The target is a HicB family antitoxin from a type II toxin-antitoxin system of Lactobacillus, possibly a single domain of the protein. The binder is a nanobody of 122 residues, numbered sequentially rather than by an antibody scheme.

Target sequence: MKSLTYKGYQGNIEEKQDFFFGHVLGLQNTIISYEGRNLKELEKDFRAGIDDYLENCRLQQVEPEKAKYWAQ

Starting nanobody: QVQLQESGGGLVQAGGSLRLSCAASGTTSNISLMGWYRQAPGKERELVASITRLRLIDYADSVKGRFTISRDNAKNTVYLQMNSLKPEDTAVYYCAVAGRVINLSTGGYLYWGQGTQVTVSS

This is the structural model for those sequences.
Amino acid sequence: MKSLTYKGYQGNIEEKQDFFFGHVLGLQNTIISYEGRNLKELEKDFRAGIDDYLENCRLQQVEPEKAKYWAQ
Amino acid sequence: QVQLQESGGGLVQAGGSLRLSCAASGTTSNISLMGWYRQAPGKERELVASITRLRLIDYADSVKGRFTISRDNAKNTVYLQMNSLKPEDTAVYYCAVAGRVINLSTGGYLYWGQGTQVTVSS
């Protein structure tokens, strides 16, 4: 199964014509989406989205939601 | 911090057309999704159309074939061309932009315009 991993989060990879996209898996209250014209740009966007999420959690003093990718 | 300036609403007869515009300013580097929502009196706000930075587009079924969304990434502006308007399209239309991260509990990273009235008379 093709997937992306970064800092304990996993994301899927979907393809539509000339570009790739996906979202972080296993989150109930958070959507982290990413897209790219190739796999390198896709991974860059995936990592940036997770970094943005984690930074905002830090600033708001909220614990990041943990992924539940084993749970259904 | 993103500010949205909407324009293009108004009163139009059924079958007519309007073009909505929404320009984003401020801290715009993280905008991933731009779109339009609408809210009729007594109803929940609903998605009309959305478009990503790479131009992946989603439309509500009720507007497919009649409305066209587009964006100008250099101007951070999203447009909605509304053709074949029906009285059922009457609503306040809100420009919305989102970063790549959305908190479903709070709506964080989702910015809204002040809304523009579209009224379609029969």
């Amino acid at each position: 199964m093709k997937s992306l991993t970064y800092k304990g989060y996993q994301g899927n990879i979907e393809e539509k014509q000339d570009f790739f996209f996906g979202h972080v898996l296993g989150l109930q209250n958070t959507i982290i989406s990413y897209e790219g014209r190739n796999l390198k740009e896709l991974e860059k966007d995936f990592r940036a989205g997770i970094d943005d999420y984690l930074e905002n959690c830090r600033l708001q003093q909220v614990e990041p939601e943990k992924a539940k990718y084993w749970a259904q | 911090q993103v500010q949205l300036q909407e324009s293009g609403g108004g009163l139009v007869q059924a079958g007519g057309s309007l073009r909505l515009s929404c320009a984003a300013s401020g801290t715009t580097s993280n905008i991933s999704l731009m779109g339009w929502y609408r809210q009729a009196p007594g109803k929940e706000r609903e998605l009309v159309a959305s478009i990503t930075r790479l131009r992946l587009i989603d439309y509500a079924d009720s507007v497919k074939g009649r409305f066209t969304i587009s964006r100008d990434n250099a101007k951070n502006t999203v447009y909605l061309q509304m053709n074949s308007l029906k009285p059922e399209d009457t609503a306040v239309y809100y420009c919305a932009v989102a970063g790549r991260v959305i908190n479903l509990s709070t709506g964080g990273y989702l910015y809204w315009g002040q809304g523009t009235q579209v009224t379609v008379s029969s």

The site spans target strands, including K16, F19 and T30 to G36, neighbouring loop residues such as N29 and R37, and a helical face from D45 to N56. The nanobody's CDR2 sits by target F19 and E35, while its CDR3 runs along target N29 to S33 and reaches the helix. All structures and binding outcomes here are computed, and none is measured. Each variant is built on the parent sequence, the best design so far.

## Variant 1: R55G+Y109H

R55G+Y109H is evaluated first, and the result is a tighter predicted binder than the starting sequence. In CDR2, R55 has no stable contact, whereas G55 grazes target Q17 and F19. In CDR3, H109 gives up the tyrosine's hydrogen bond to target N56 and only brushes that residue. These contacts do not explain the gain or assign it to either mutation. Both enter the parent sequence.

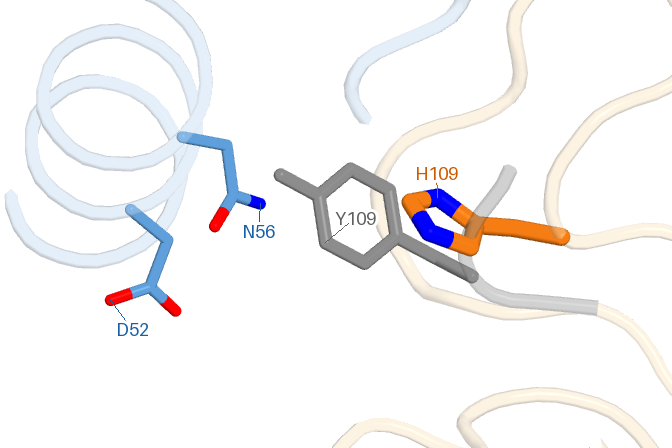
Y109H beside target D52 and N56, with the old side chain gray, the new one orange and target residues blue. These views use one predicted model apiece and draw its polar contacts as dashes; a bond that most other predictions lack is treated as absent in the text.

## Variant 2: L54S+N103S

The L54S+N103S variant is compared with the parent, and its predicted binding is far worse. L54 in CDR2 lies against target F19, E35, G36 and R37, and makes a backbone hydrogen bond to E35. N103 in CDR3 only skims target N29. The variant cannot be placed reliably on the target, and losing leucine's broad nonpolar contact is the likelier cause.

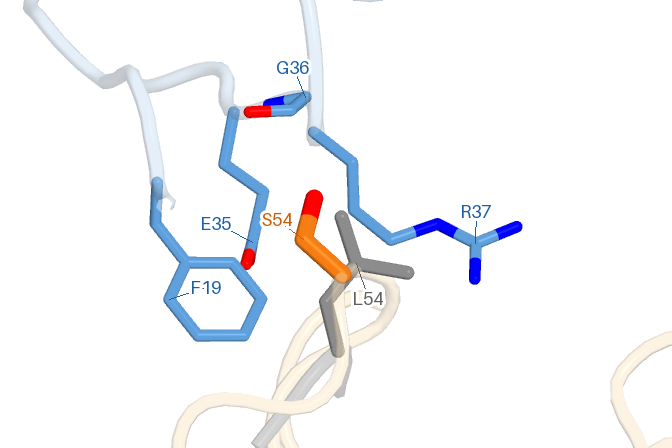
L54S with target F19, E35, G36 and R37.

## Variant 3: T28I+L110G

What T28I+L110G does to predicted binding is reduce it. Neither position 28 in CDR1 nor position 110 in CDR3 holds a contact with the target, before or after, although binder R100 gains packing against target A48. The contacts leave the loss unexplained; glycine may make CDR3 too flexible.

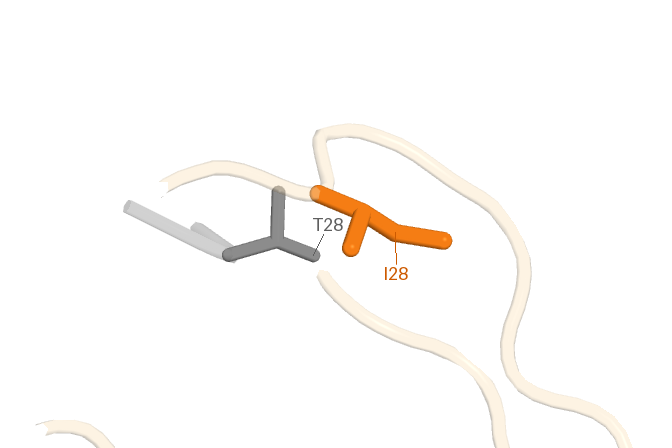
T28I, with no target residue near enough to draw.

## Variant 4: L54N+L104A

With L54N+L104A, the nanobody is expected to bind far more loosely than the parent. In the parent, L104 in CDR3 pairs its backbone with that of target N29 and rests against N29 and I31. Alanine shortens this side chain, while asparagine puts a polar amide where L54 meets target F19. No dependable binding mode emerges, and either mutation could be responsible.

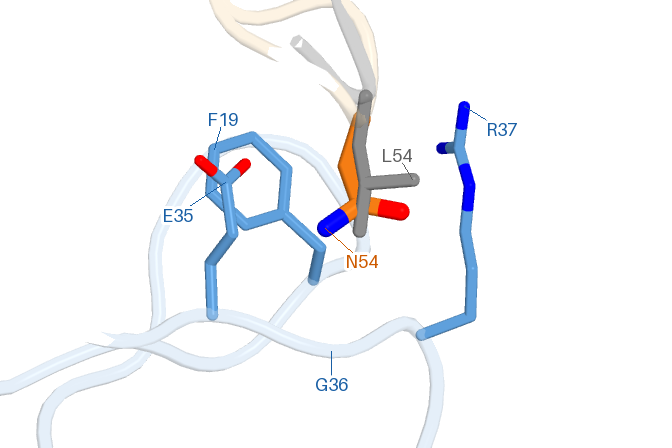
L54N with target F19, E35, G36 and R37.

## Variant 5: T52S+L54G+H109Y

Set against the parent, T52S+L54G+H109Y is judged far worse in predicted binding. Serine keeps the hydroxyl with which binder T52 hydrogen-bonds to target E35, and Y109 restores the starting residue near target N56. Glycine removes the whole side chain at binder position 54, which makes it the main suspect, but the modelled complex is too uncertain to show new contacts.

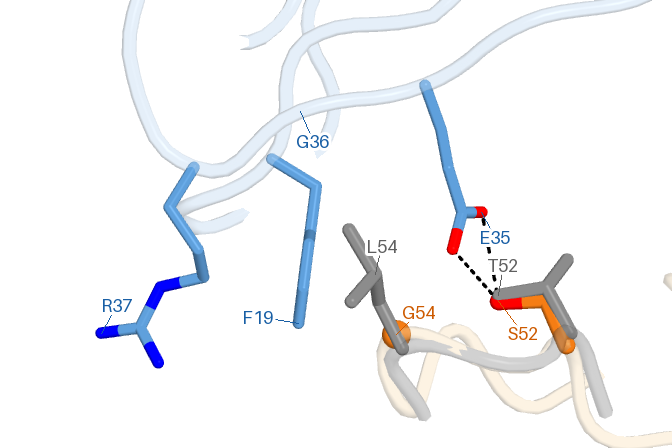
L54G and T52S with target F19, E35, G36 and R37.

## Variant 6: S29F+V101I

The effect of S29F+V101I is to improve predicted binding. V101 in CDR3 sits against target I32 and Y53. Isoleucine, one carbon larger, keeps both and also reaches target D52, while binder R100 gains a hydrogen bond to the backbone of target S33. Position 29 in CDR1 makes no lasting contact with either side chain. Better filling between strand and helix is a plausible reason, though V101I is not tested alone. Both mutations are kept.

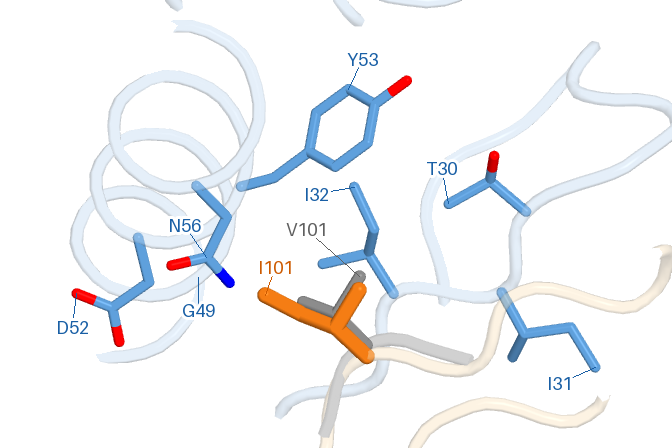
V101I among target residues including I32, D52 and Y53.

## Variant 7: L54S+N103R

L54S+N103R gives a far looser predicted binder than the parent. Arginine replaces the binder asparagine that skims target N29, serine again replaces the leucine beside target F19, and no reliable complex is found. The same result with two different residues at position 103 points toward the shared L54S.

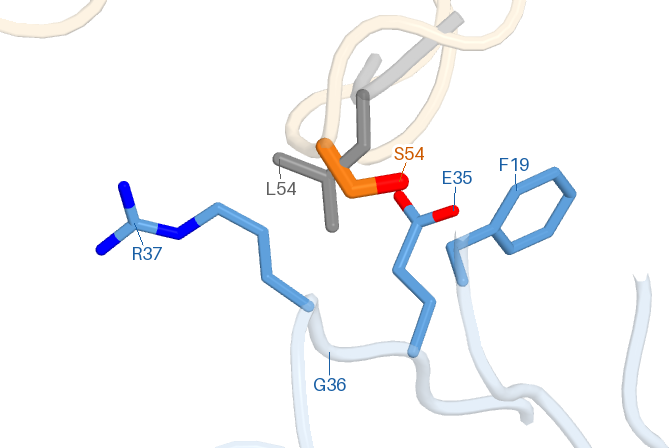
L54S with target F19, E35, G36 and R37.

## Variant 8: L54I+R100I

When L54I+R100I is compared with the parent, its computed binding is far worse, and its placement is uncertain. R100 in CDR3 normally forms a salt bridge with target D45, hydrogen-bonds to the backbones of target S33 and D45, and lies against target G49. Isoleucine cannot supply the charge or the side-chain hydrogen bonds. This loss could mask the milder L54I, so whether isoleucine suits position 54 remains open.

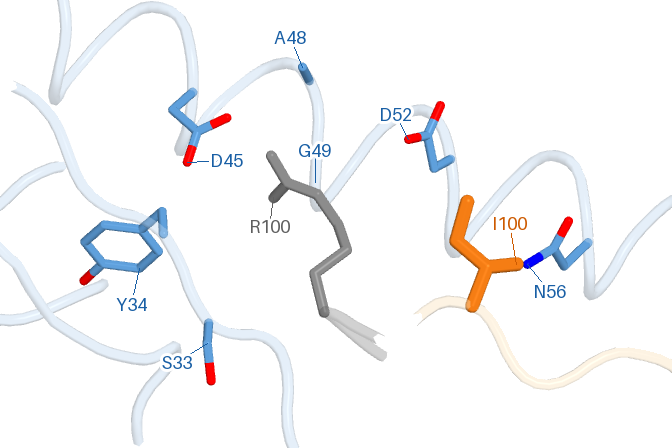
R100I, laid onto the parent's pose, with target residues including S33, D45, G49 and D52.

## Variant 9: S105R

What S105R does to predicted binding is essentially nothing. Serine at this CDR3 position just reaches target N29, and arginine packs against it without forming a salt bridge. The added contact appears to be worth little, and the parent stays unchanged.

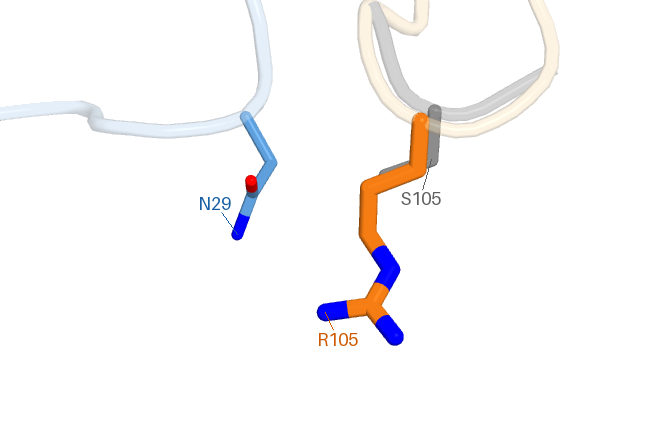
S105R beside target N29.

## Variant 10: I102H

Here the mutation is I102H, and the resulting nanobody is predicted to bind far more loosely than the parent. I102 in CDR3 makes a backbone-to-backbone hydrogen bond with target I31. Histidine keeps it and even adds packing on I31, so the contacts do not account for the loss. Isoleucine's branched side chain favors an extended backbone and may support strand pairing better than a polar ring does.

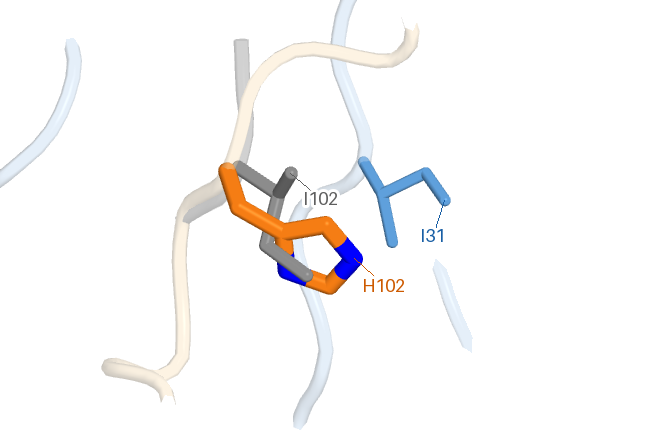
I102H beside target I31.

## Variant 11: N30S+S32A+S105R

The N30S+S32A+S105R variant is weighed against the parent, and its predicted binding is better. Binder R105 again packs against target N29, while CDR1 positions 30 and 32 have no persistent target contact before or after. Since S105R alone is about neutral, the gain probably involves the CDR1 mutations, perhaps through loop shape. All three are carried forward.

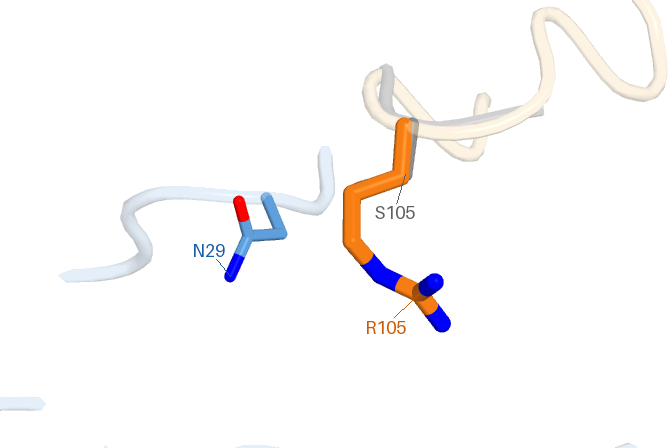
S105R next to target N29.

## Variant 12: L56S+H109Y

The effect of L56S+H109Y is to reduce predicted binding. L56 in CDR2 covers target K16, F19 and F21, whereas serine retains only F19. Binder H109 has no regular contact in this parent, and tyrosine merely grazes target N56. The smaller nonpolar contact at binder position 56 is a likely cause, though H109Y may contribute.

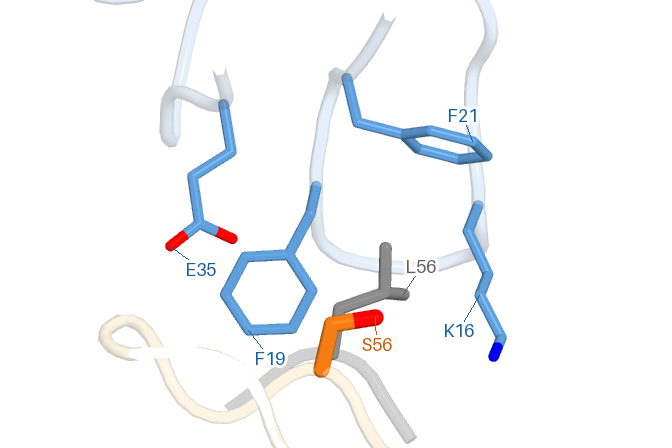
L56S with target K16, F19, F21 and E35.

## Variant 13: L54R+D58L

L54R+D58L yields a looser predicted binder than the parent. Binder R54 keeps its backbone hydrogen bond and packing with target E35 and adds salt bridges to target E35 and D45, but loses F19, G36 and R37. In the same loop, D58L trades a salt bridge with target K16 for packing. Binder T52 gains packing on E35, but binder R53 loses its backbone bond to E35 and binder L56 leaves K16. The new salt bridges apparently do not repay these losses.

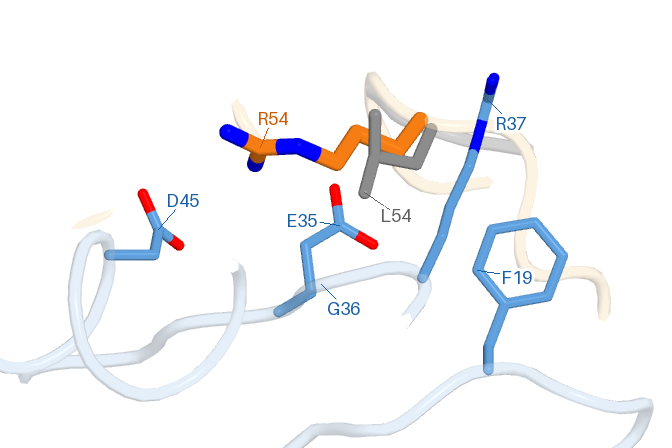
L54R with target F19, E35, G36, R37 and D45.

## Variant 14: G99L

Compared with the parent, G99L is judged better in predicted binding. G99 in CDR3 has no sustained target contact, and leucine only brushes target S33. The larger changes occur elsewhere: binder F29 meets target N56, binder R53 forms a salt bridge with target D45, and binder I102 packs on target I31, although binder D58 loses its salt bridge to target K16. Replacing a flexible glycine may settle the loops into a better fit. G99L joins the parent sequence.

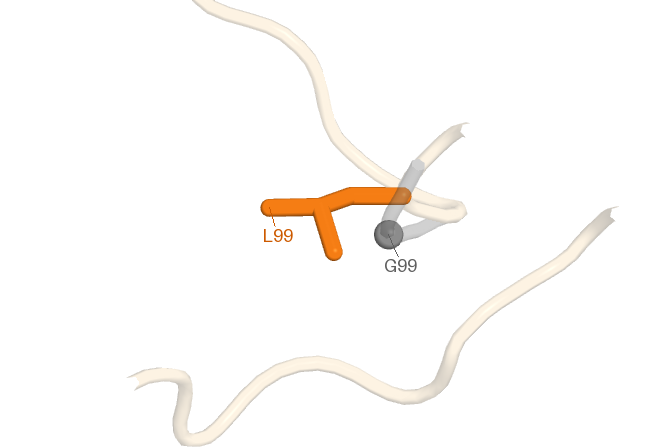
G99L, with no target residue near enough to draw.

## Variant 15: R53N

What R53N does to predicted binding is weaken it. Asparagine at this CDR2 position preserves the backbone hydrogen bond to target E35 but, being shorter and neutral, loses the salt bridge to target D45. This single mutation suggests that the charge pair contributes to binding.

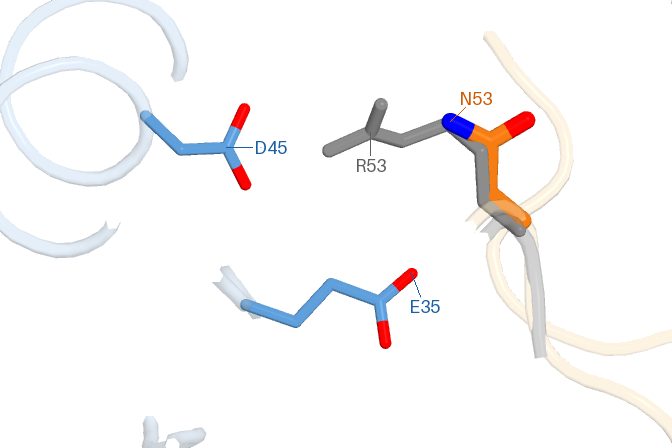
R53N with target E35 and D45.

## Variant 16: L54G+I101V+R105D

L54G+I101V+R105D produces a far looser predicted binder than the parent. Binder G54 makes backbone hydrogen bonds to target E35 and R37 but loses all of leucine's packing. Binder V101 no longer reaches target D52, while binder D105 still rests against target N29. Binder F29 gains contact with D52, and binder I102 stops packing on target I31. Thinner packing in both CDR2 and CDR3 probably explains the loss.

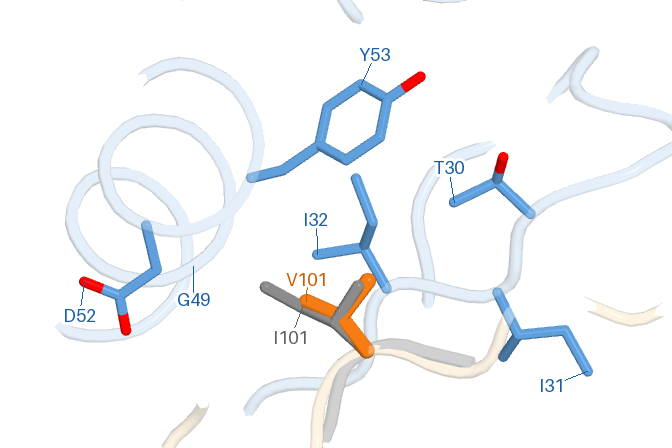
I101V among target residues including I32, D52 and Y53.

## The resulting design

The best design is variant 14, which carries S29F+N30S+S32A+R55G+G99L+V101I+S105R+Y109H. It is predicted to bind far better than the starting nanobody, and its interface is modelled with confidence.

Final sequence: QVQLQESGGGLVQAGGSLRLSCAASGTTFSIALMGWYRQAPGKERELVASITRLGLIDYADSVKGRFTISRDNAKNTVYLQMNSLKPEDTAVYYCAVALRIINLRTGGHLYWGQGTQVTVSS

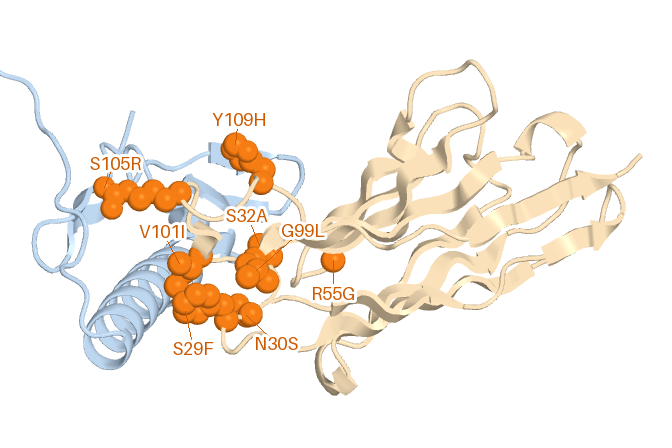
The final complex, with the target pale blue, the binder pale orange and side chains that differ from the start as orange spheres.

The predictions favor a CDR3 that pairs its backbone with the target, through binder R100, I102 and L104 against target S33, I31 and N29. They favor branched nonpolar side chains along this stretch: isoleucine at 101 against target I32 and Y53, isoleucine rather than histidine at 102, and probably leucine at 104. Leucine is preferred to glycine at binder position 99 despite little direct contact, while position 105 accepts serine or arginine.

In CDR2, the predictions favor leucines at 54 and 56 over the patch around target F19, with binder T52 hydrogen-bonding to target E35. Every variant that replaces L54 fares worse, although each also carries other mutations. Arginines at binder positions 53 and 100 complement target D45, with the clearer evidence for R53. The changes to avoid are those that shrink the nonpolar anchors, make them polar, or remove the positive charges facing D45.